The target was a DinB-like domain-containing protein from Bacteroidota.

Target sequence: MEKPFDILNKNRILILRLIEPLSFEQLTTIPAGFNNHIVWNVAHLVVTQQLLCYKLSGLNCLIDDHLIQAYRKGTAPSNDPQLTPEKFETIKSLFQELPEQLEKDYHSNVFTSYHEYTTSANVTLYNIEEAIQFNNYHEGLHLGSILALKRVVTL

Starting minibinder sequence: MNALEMLLDYVAKNFSPEEQKEFEEFRAQVEKQFPKASDEQMAEALMAGLRNRELQKKFGGMFGAKSSV

Computed backbone of the complex, before any changes:
């Protein structure tokens, strides 16, 4: 599992570097032809990693339920009308810290069972190792979305 | 001819009157969002939005705004 954790951590560092120079206005712009913004994509990654790894293992997620409800699959920026720069700083802290916590919990044998789950990509997950690997795939898709959004909001 | 002029010429020659009206509404949205954009930047924003909308139509059920993992 060394390589999947390496990928997860480095992909999140890359995303943080890409968005670091952007203003809050740029981060929350939904360009014409797009359905969400950069903050939504970042928060969606935080939420999805927790649902795939913790919720489906029968564990409590390490984030507040209001964040899950605002940014899980099927939501849009309109589901968080109270987003502030301060809330986004909290989201970025979680984004940076939670991959390390996942790795610690994995090596501590915290994950003992997994609820079989078939993703919208028609990939079925049977255990935590498969969930971590699928999550890396999913985070790569959202890296692509963030790159496309950044290109437009920085024009 | 610059990138924006080429795009507008393509739209004028290849889009139906209804599609041209929808494009002009889309263009107005982009101009409001990026009022200082150069012609090159405007063309880029217009093409990015059109490309993203097309991807959502073709693959939205797989990755879509409603159904992504």

All structures and effects on binding described here were computed by a prediction model, and none was measured in a laboratory.

In round 1, the substitution M62F was predicted to be tolerated, and the starting design remained the incumbent. M62, in the binder's C-terminal loop, only grazed target S120, and the phenylalanine made similarly faint contact with target A121 and Y137. Neither side chain was well seated on the target, which may explain why the exchange mattered little.

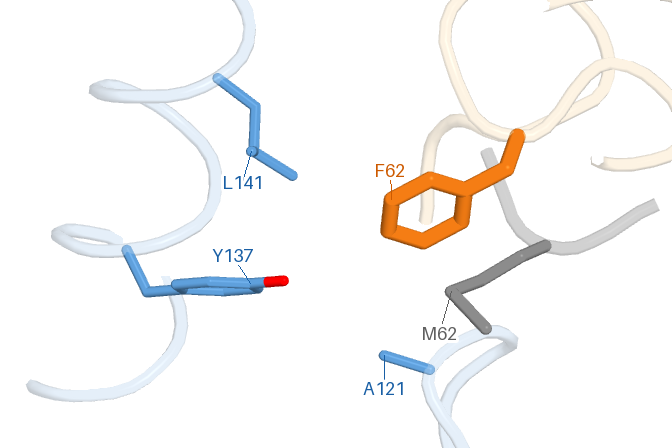
M62F is shown with target A121, Y137 and L141, with the old side chain in gray, the new one in orange and target residues in blue. These views use one predicted model apiece and draw its polar contacts as dashes; only those that persist from model to model count as bonds in the text.

Round 2 tested F26M in helix 2 of the binder, and predicted affinity increased greatly. Both side chains packed against target A32, so the contacts alone did not account for the gain. A flexible methionine may fit against this small loop residue more easily than a rigid ring, while keeping the contact hydrophobic. The variant became the incumbent.

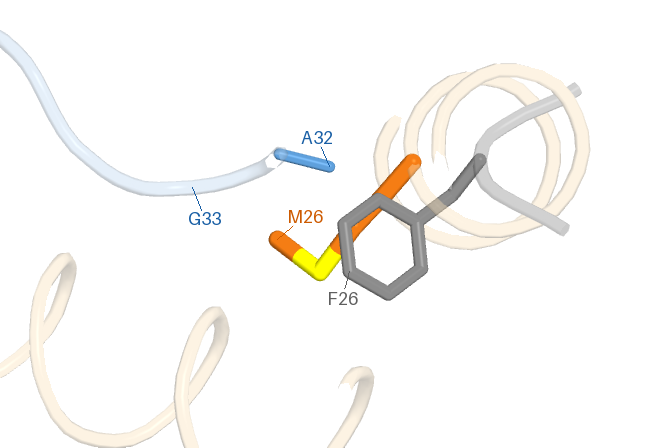
F26M is shown beside target A32 and G33.

R53Y, in round 3, was predicted to be damaging and was not retained. At this helix 3 position, arginine and tyrosine alike made only marginal contact with target G33. No lost contact explained the result, although a position at the edge of the interface may suit a charged, well-solvated side chain better than an aromatic one.

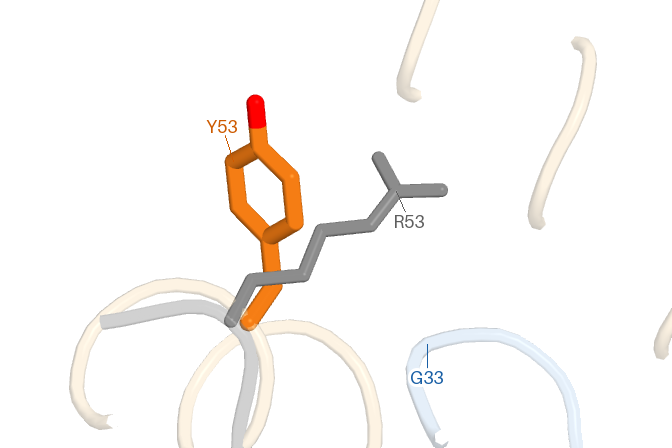
R53Y is shown near target G33.

With F34Y in round 4, predicted affinity decreased, and the incumbent stood. Binder F34, in the loop after helix 2, lay against target V152 and V153. The tyrosine still touched V152 and formed a hydrogen bond to its backbone, but the packing against V153 was lost and the binder shifted on the target. This hydrophobic patch may favor a ring without a hydroxyl, even when the hydroxyl can find a partner.

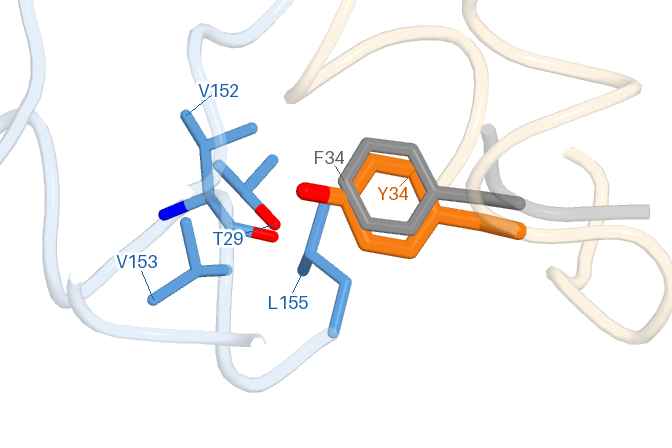
Binder F34Y is shown with target T29, V152, V153 and L155.

Round 5 introduced A48I in helix 3, which was predicted to be advantageous. The alanine had reached only target F34, whereas isoleucine also packed against target R151 and V152. The larger branched side chain probably filled space between the aromatic ring, the valine and the aliphatic part of the arginine. Elsewhere, binder Q29 gained a hydrogen bond to the backbone of target I30, and binder Q33 lost its packing against target P31. A48I joined F26M in the incumbent.

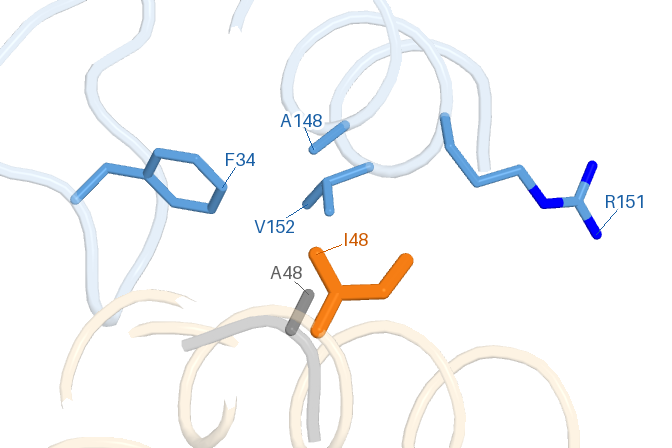
A48I is shown with target F34, A148, R151 and V152.

In round 6, G49D was predicted to be severely damaging and was discarded. G49, in helix 3, had lightly touched target A32, G33 and F34. With aspartate there, the binder could not be placed reliably on the target, so no new contacts could be assigned. A plausible reading is that the helix passes too close to this target loop to accommodate a charged side chain.

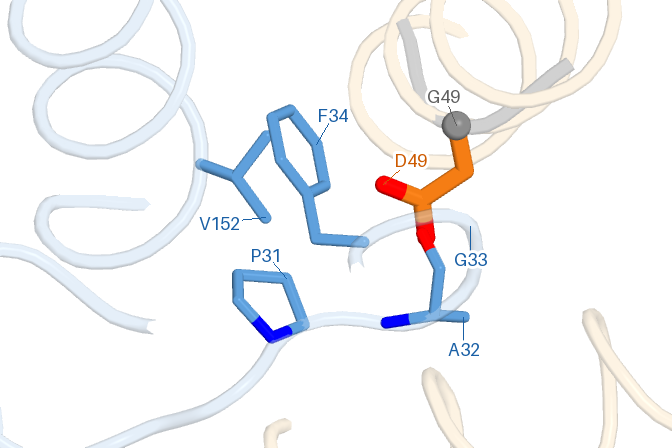
The G49D variant is laid onto the earlier design's pose, with target P31, A32, G33, F34 and V152.

Predicted affinity decreased sharply with Q41F in round 7, leaving the incumbent in place. Q41, in helix 3, had rested against target L155. Although phenylalanine is ordinarily a reasonable partner for leucine, the variant yielded no trustworthy binding arrangement. The ring may have been too bulky or too hydrophobic for the site, but the cause remained uncertain.

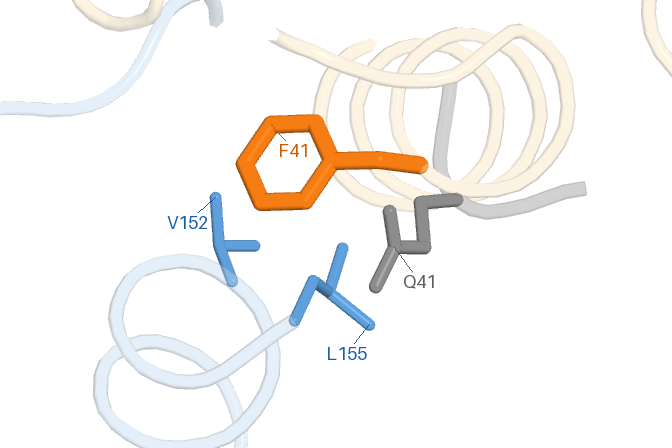
Q41F is shown beside target V152 and L155.

Round 8 tested S67R, which left predicted affinity about the same and was not adopted. S67, in the C-terminal loop, had brushed target H44, K73, S120, H138 and H142, while the arginine found no consistent partner. The serine's light contacts therefore seemed to contribute little in this design.

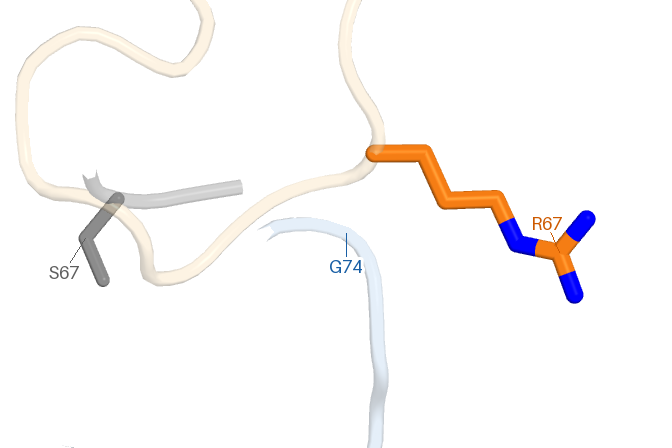
S67R is shown near target G74, with the old binder laid onto the new pose.

The substitution in round 9, Q33L in helix 2, was predicted to be strongly damaging. Q33 had formed hydrogen bonds to the backbone of target I30 and A32. Leucine, whose side chain cannot form such bonds, packed against target T29 instead. The bond from binder Q29 to target I30 also disappeared, and a new one from the backbone of binder G61 to target S120 did not compensate. The glutamine amide appeared to anchor helix 2 to the target loop, and the incumbent kept it.

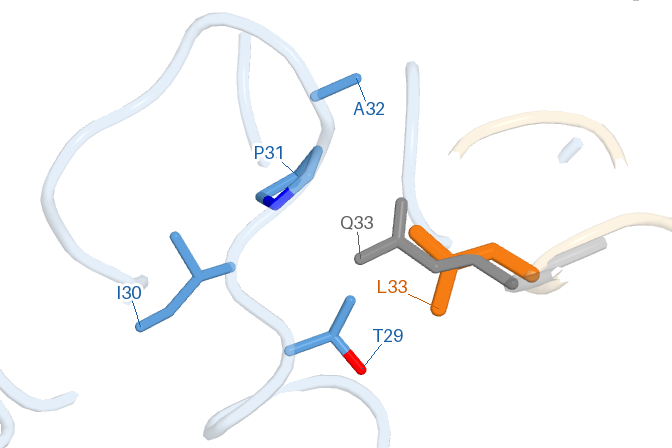
Q33L is shown with target T29, I30, P31 and A32.

In round 10, V69Q was predicted to be tolerated, and the incumbent was unchanged. The binder's terminal valine had lain against target L51 and L52, whereas glutamine made no lasting contact. Losing this hydrophobic packing had little apparent cost, perhaps because the end of the chain was only loosely held.

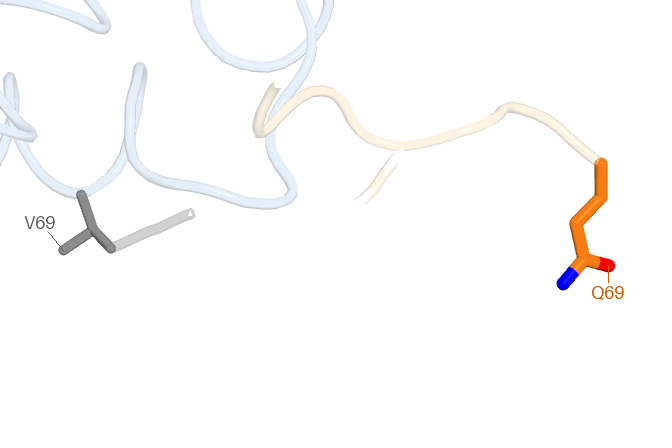
V69Q is shown with the old binder laid onto the new pose and no target residue close enough to be drawn.

R53L decreased predicted affinity in round 11 and was set aside. Leucine, like the arginine it replaced in helix 3, only skimmed target G33, so the contacts again offered no explanation. Taken with R53Y, the result suggested that arginine contributed through its charge or polarity, possibly within the binder itself.

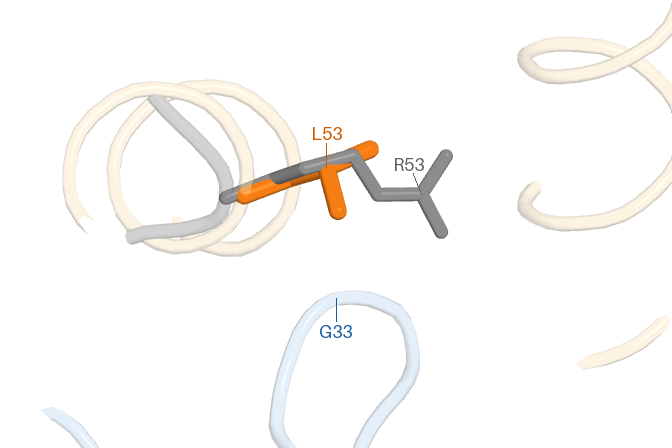
R53L is shown near target G33.

Round 12 brought Q29E in helix 2, which was predicted to be neutral and was not carried forward. Glutamate preserved the packing against target A32 but lost the hydrogen bond to the backbone of target I30, consistent with a carboxylate being unable to donate one. Meanwhile, binder Q33 regained its packing against target P31, and binder M62 settled against target L141. Either the lost bond was of minor importance or these contacts offset it.

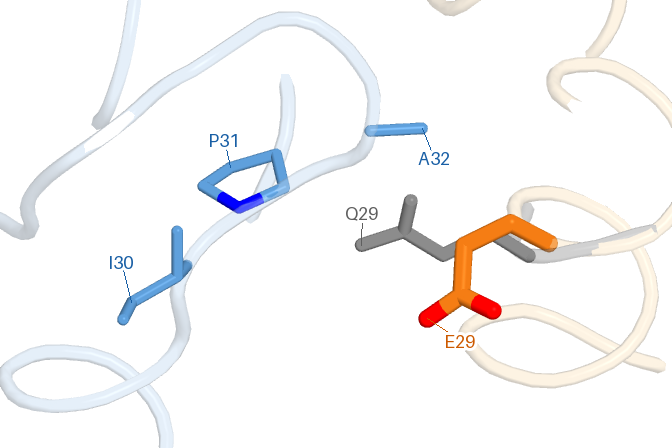
Q29E is shown with target I30, P31 and A32.

Round 13 repeated F34Y, now in the presence of A48I, and the substitution was again predicted to be damaging. This time the tyrosine formed its hydrogen bond to the backbone of target V152 while preserving the packing against both V152 and V153. Loss of the V153 contact thus could not explain both results. The cost of removing water from the hydroxyl near these valines was a possible common cause. The incumbent retained phenylalanine.

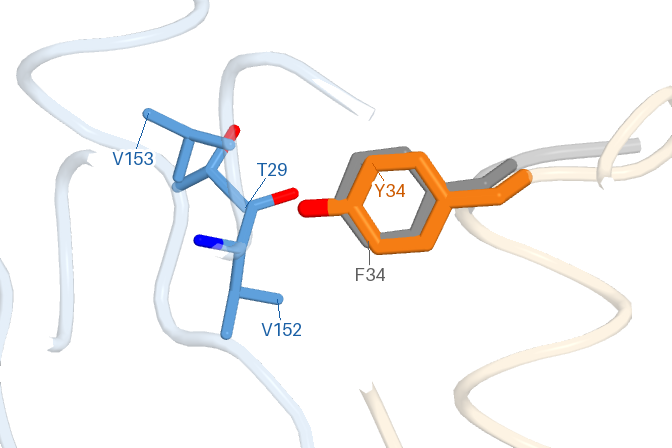
Binder F34Y is shown with target T29, V152 and V153.

With V30A in round 14, predicted affinity increased, and the substitution was added to the incumbent. Valine and alanine at this helix 2 position both made only slight contact with target A32, so the gain was not evident from the interface. Alanine favors helices more than the β-branched valine does, and it may have steadied the segment carrying binder M26, Q29 and Q33.

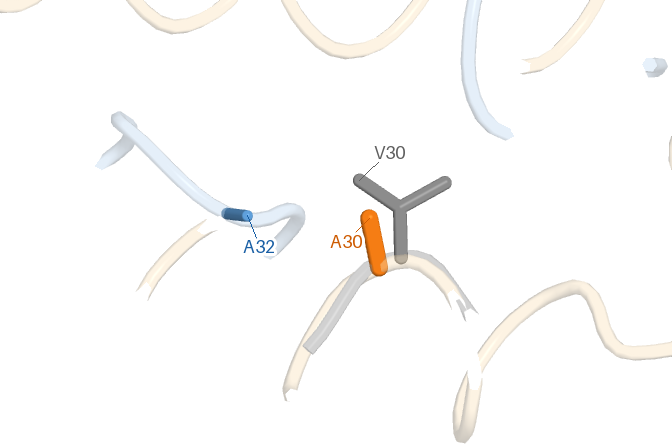
V30A is shown beside target A32.

Q29Y, tested in round 15, was predicted to be damaging and was not kept. Like glutamine, tyrosine formed a hydrogen bond to the backbone of target I30 and packed against target A32, which left the decline unexplained by contacts. Because the glutamine-sized glutamate had been tolerated, the bulk or rigidity of the ring may have been responsible.

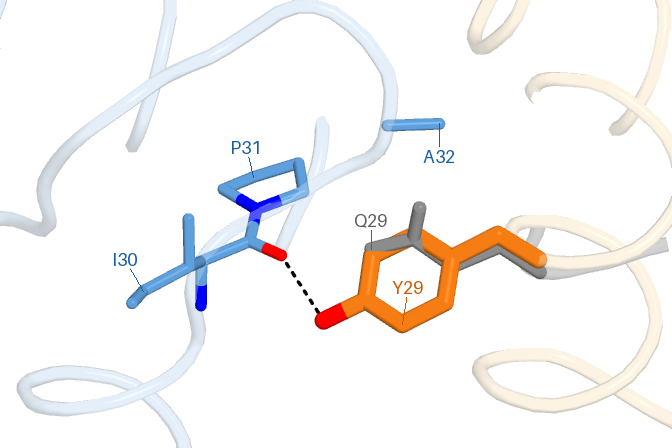
Q29Y is shown with target I30, P31 and A32.

In round 16, F63I produced no clear change in predicted affinity, and the incumbent stood. F63, in the C-terminal loop, had made glancing contact with target L141 and S145, and isoleucine packed more definitely against L141. That pairing is chemically suitable, but it may add little when offered by a flexible segment.

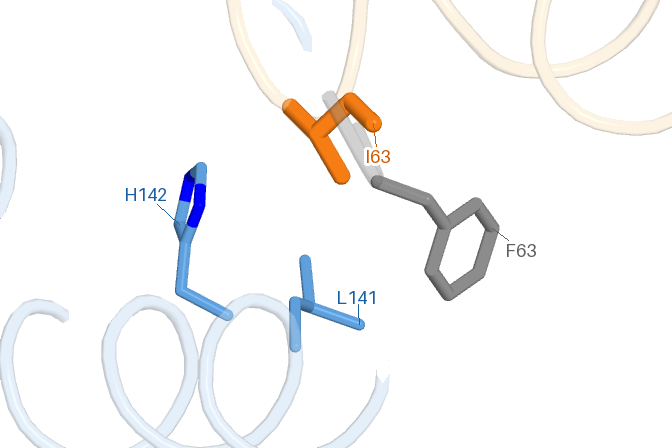
F63I is shown with target L141 and H142, with the old binder laid onto the new pose.

Round 17 tested Q41D, which was predicted to be tolerated but did not displace the incumbent. Aspartate maintained the helix 3 contact with target L155. In addition, binder M26 gained packing against target G33, and the backbones of binder G64 and target G74 formed a hydrogen bond, without evident net benefit. The contrast with Q41F suggested that this position accepted polar side chains of modest size more readily than a large ring.

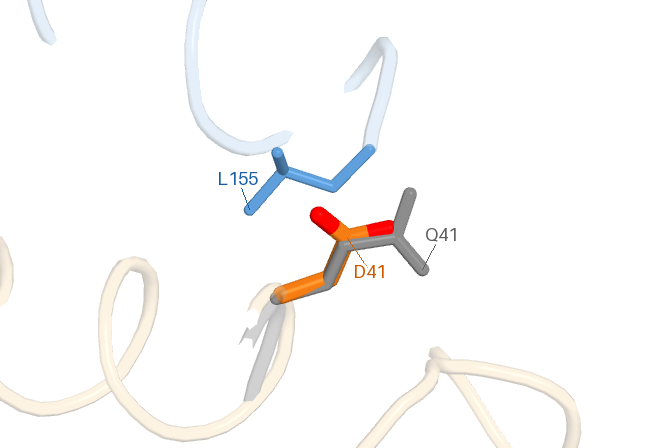
Q41D is shown beside target L155.

The best design overall was the incumbent from round 14, F26M/V30A/A48I. Its predicted affinity was far higher than that of the starting design, and its interface was modelled with confidence.

Final sequence: MNALEMLLDYVAKNFSPEEQKEFEEMRAQAEKQFPKASDEQMAEALMIGLRNRELQKKFGGMFGAKSSV

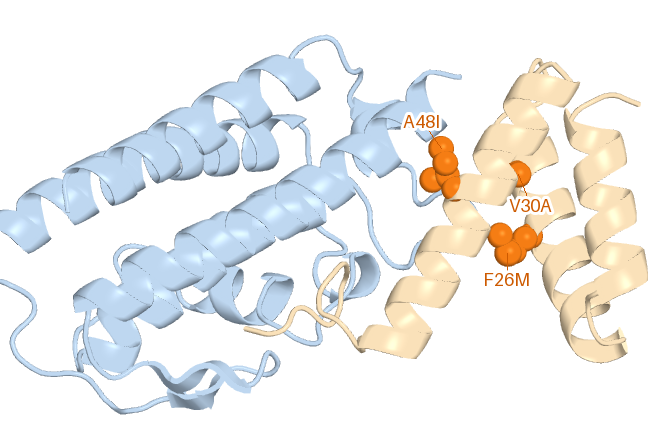
The whole final complex is shown with the target in pale blue, the binder in pale orange and the side chains of F26M/V30A/A48I as orange spheres.

Overall, the predictions favored a binder that engaged the target's I30–F34 loop and R151–L155 segment through helices 2 and 3 and the loop between them. Along the target loop, binder position 33 called for a side chain able to hydrogen-bond to the backbone, as glutamine did, and methionine was much preferred to phenylalanine at position 26. Binder N52 bonded to the backbone of target G33, and binder E44 formed a salt bridge with target R151, although neither was varied. The hydrophobic surface formed by target F34, V152 and V153 was best served by isoleucine at binder position 48 and phenylalanine at position 34. Around these contacts, the predictions favored alanine at binder position 30, glycine at 49, arginine at 53, glutamine or glutamate at 29, and glutamine or aspartate at 41.

The binder's C-terminal loop reached target W40, H44, T48, L52, G74 and S120 in the final model, but every substitution tried in that loop was predicted to be tolerated, suggesting that the side chains at 62, 63, 67 and 69 carried little of the interface. The choices most strongly disfavored in the binder were leucine at 33, phenylalanine at 41 and aspartate at 49, followed by tyrosine at 29 or 34 and tyrosine or leucine at 53.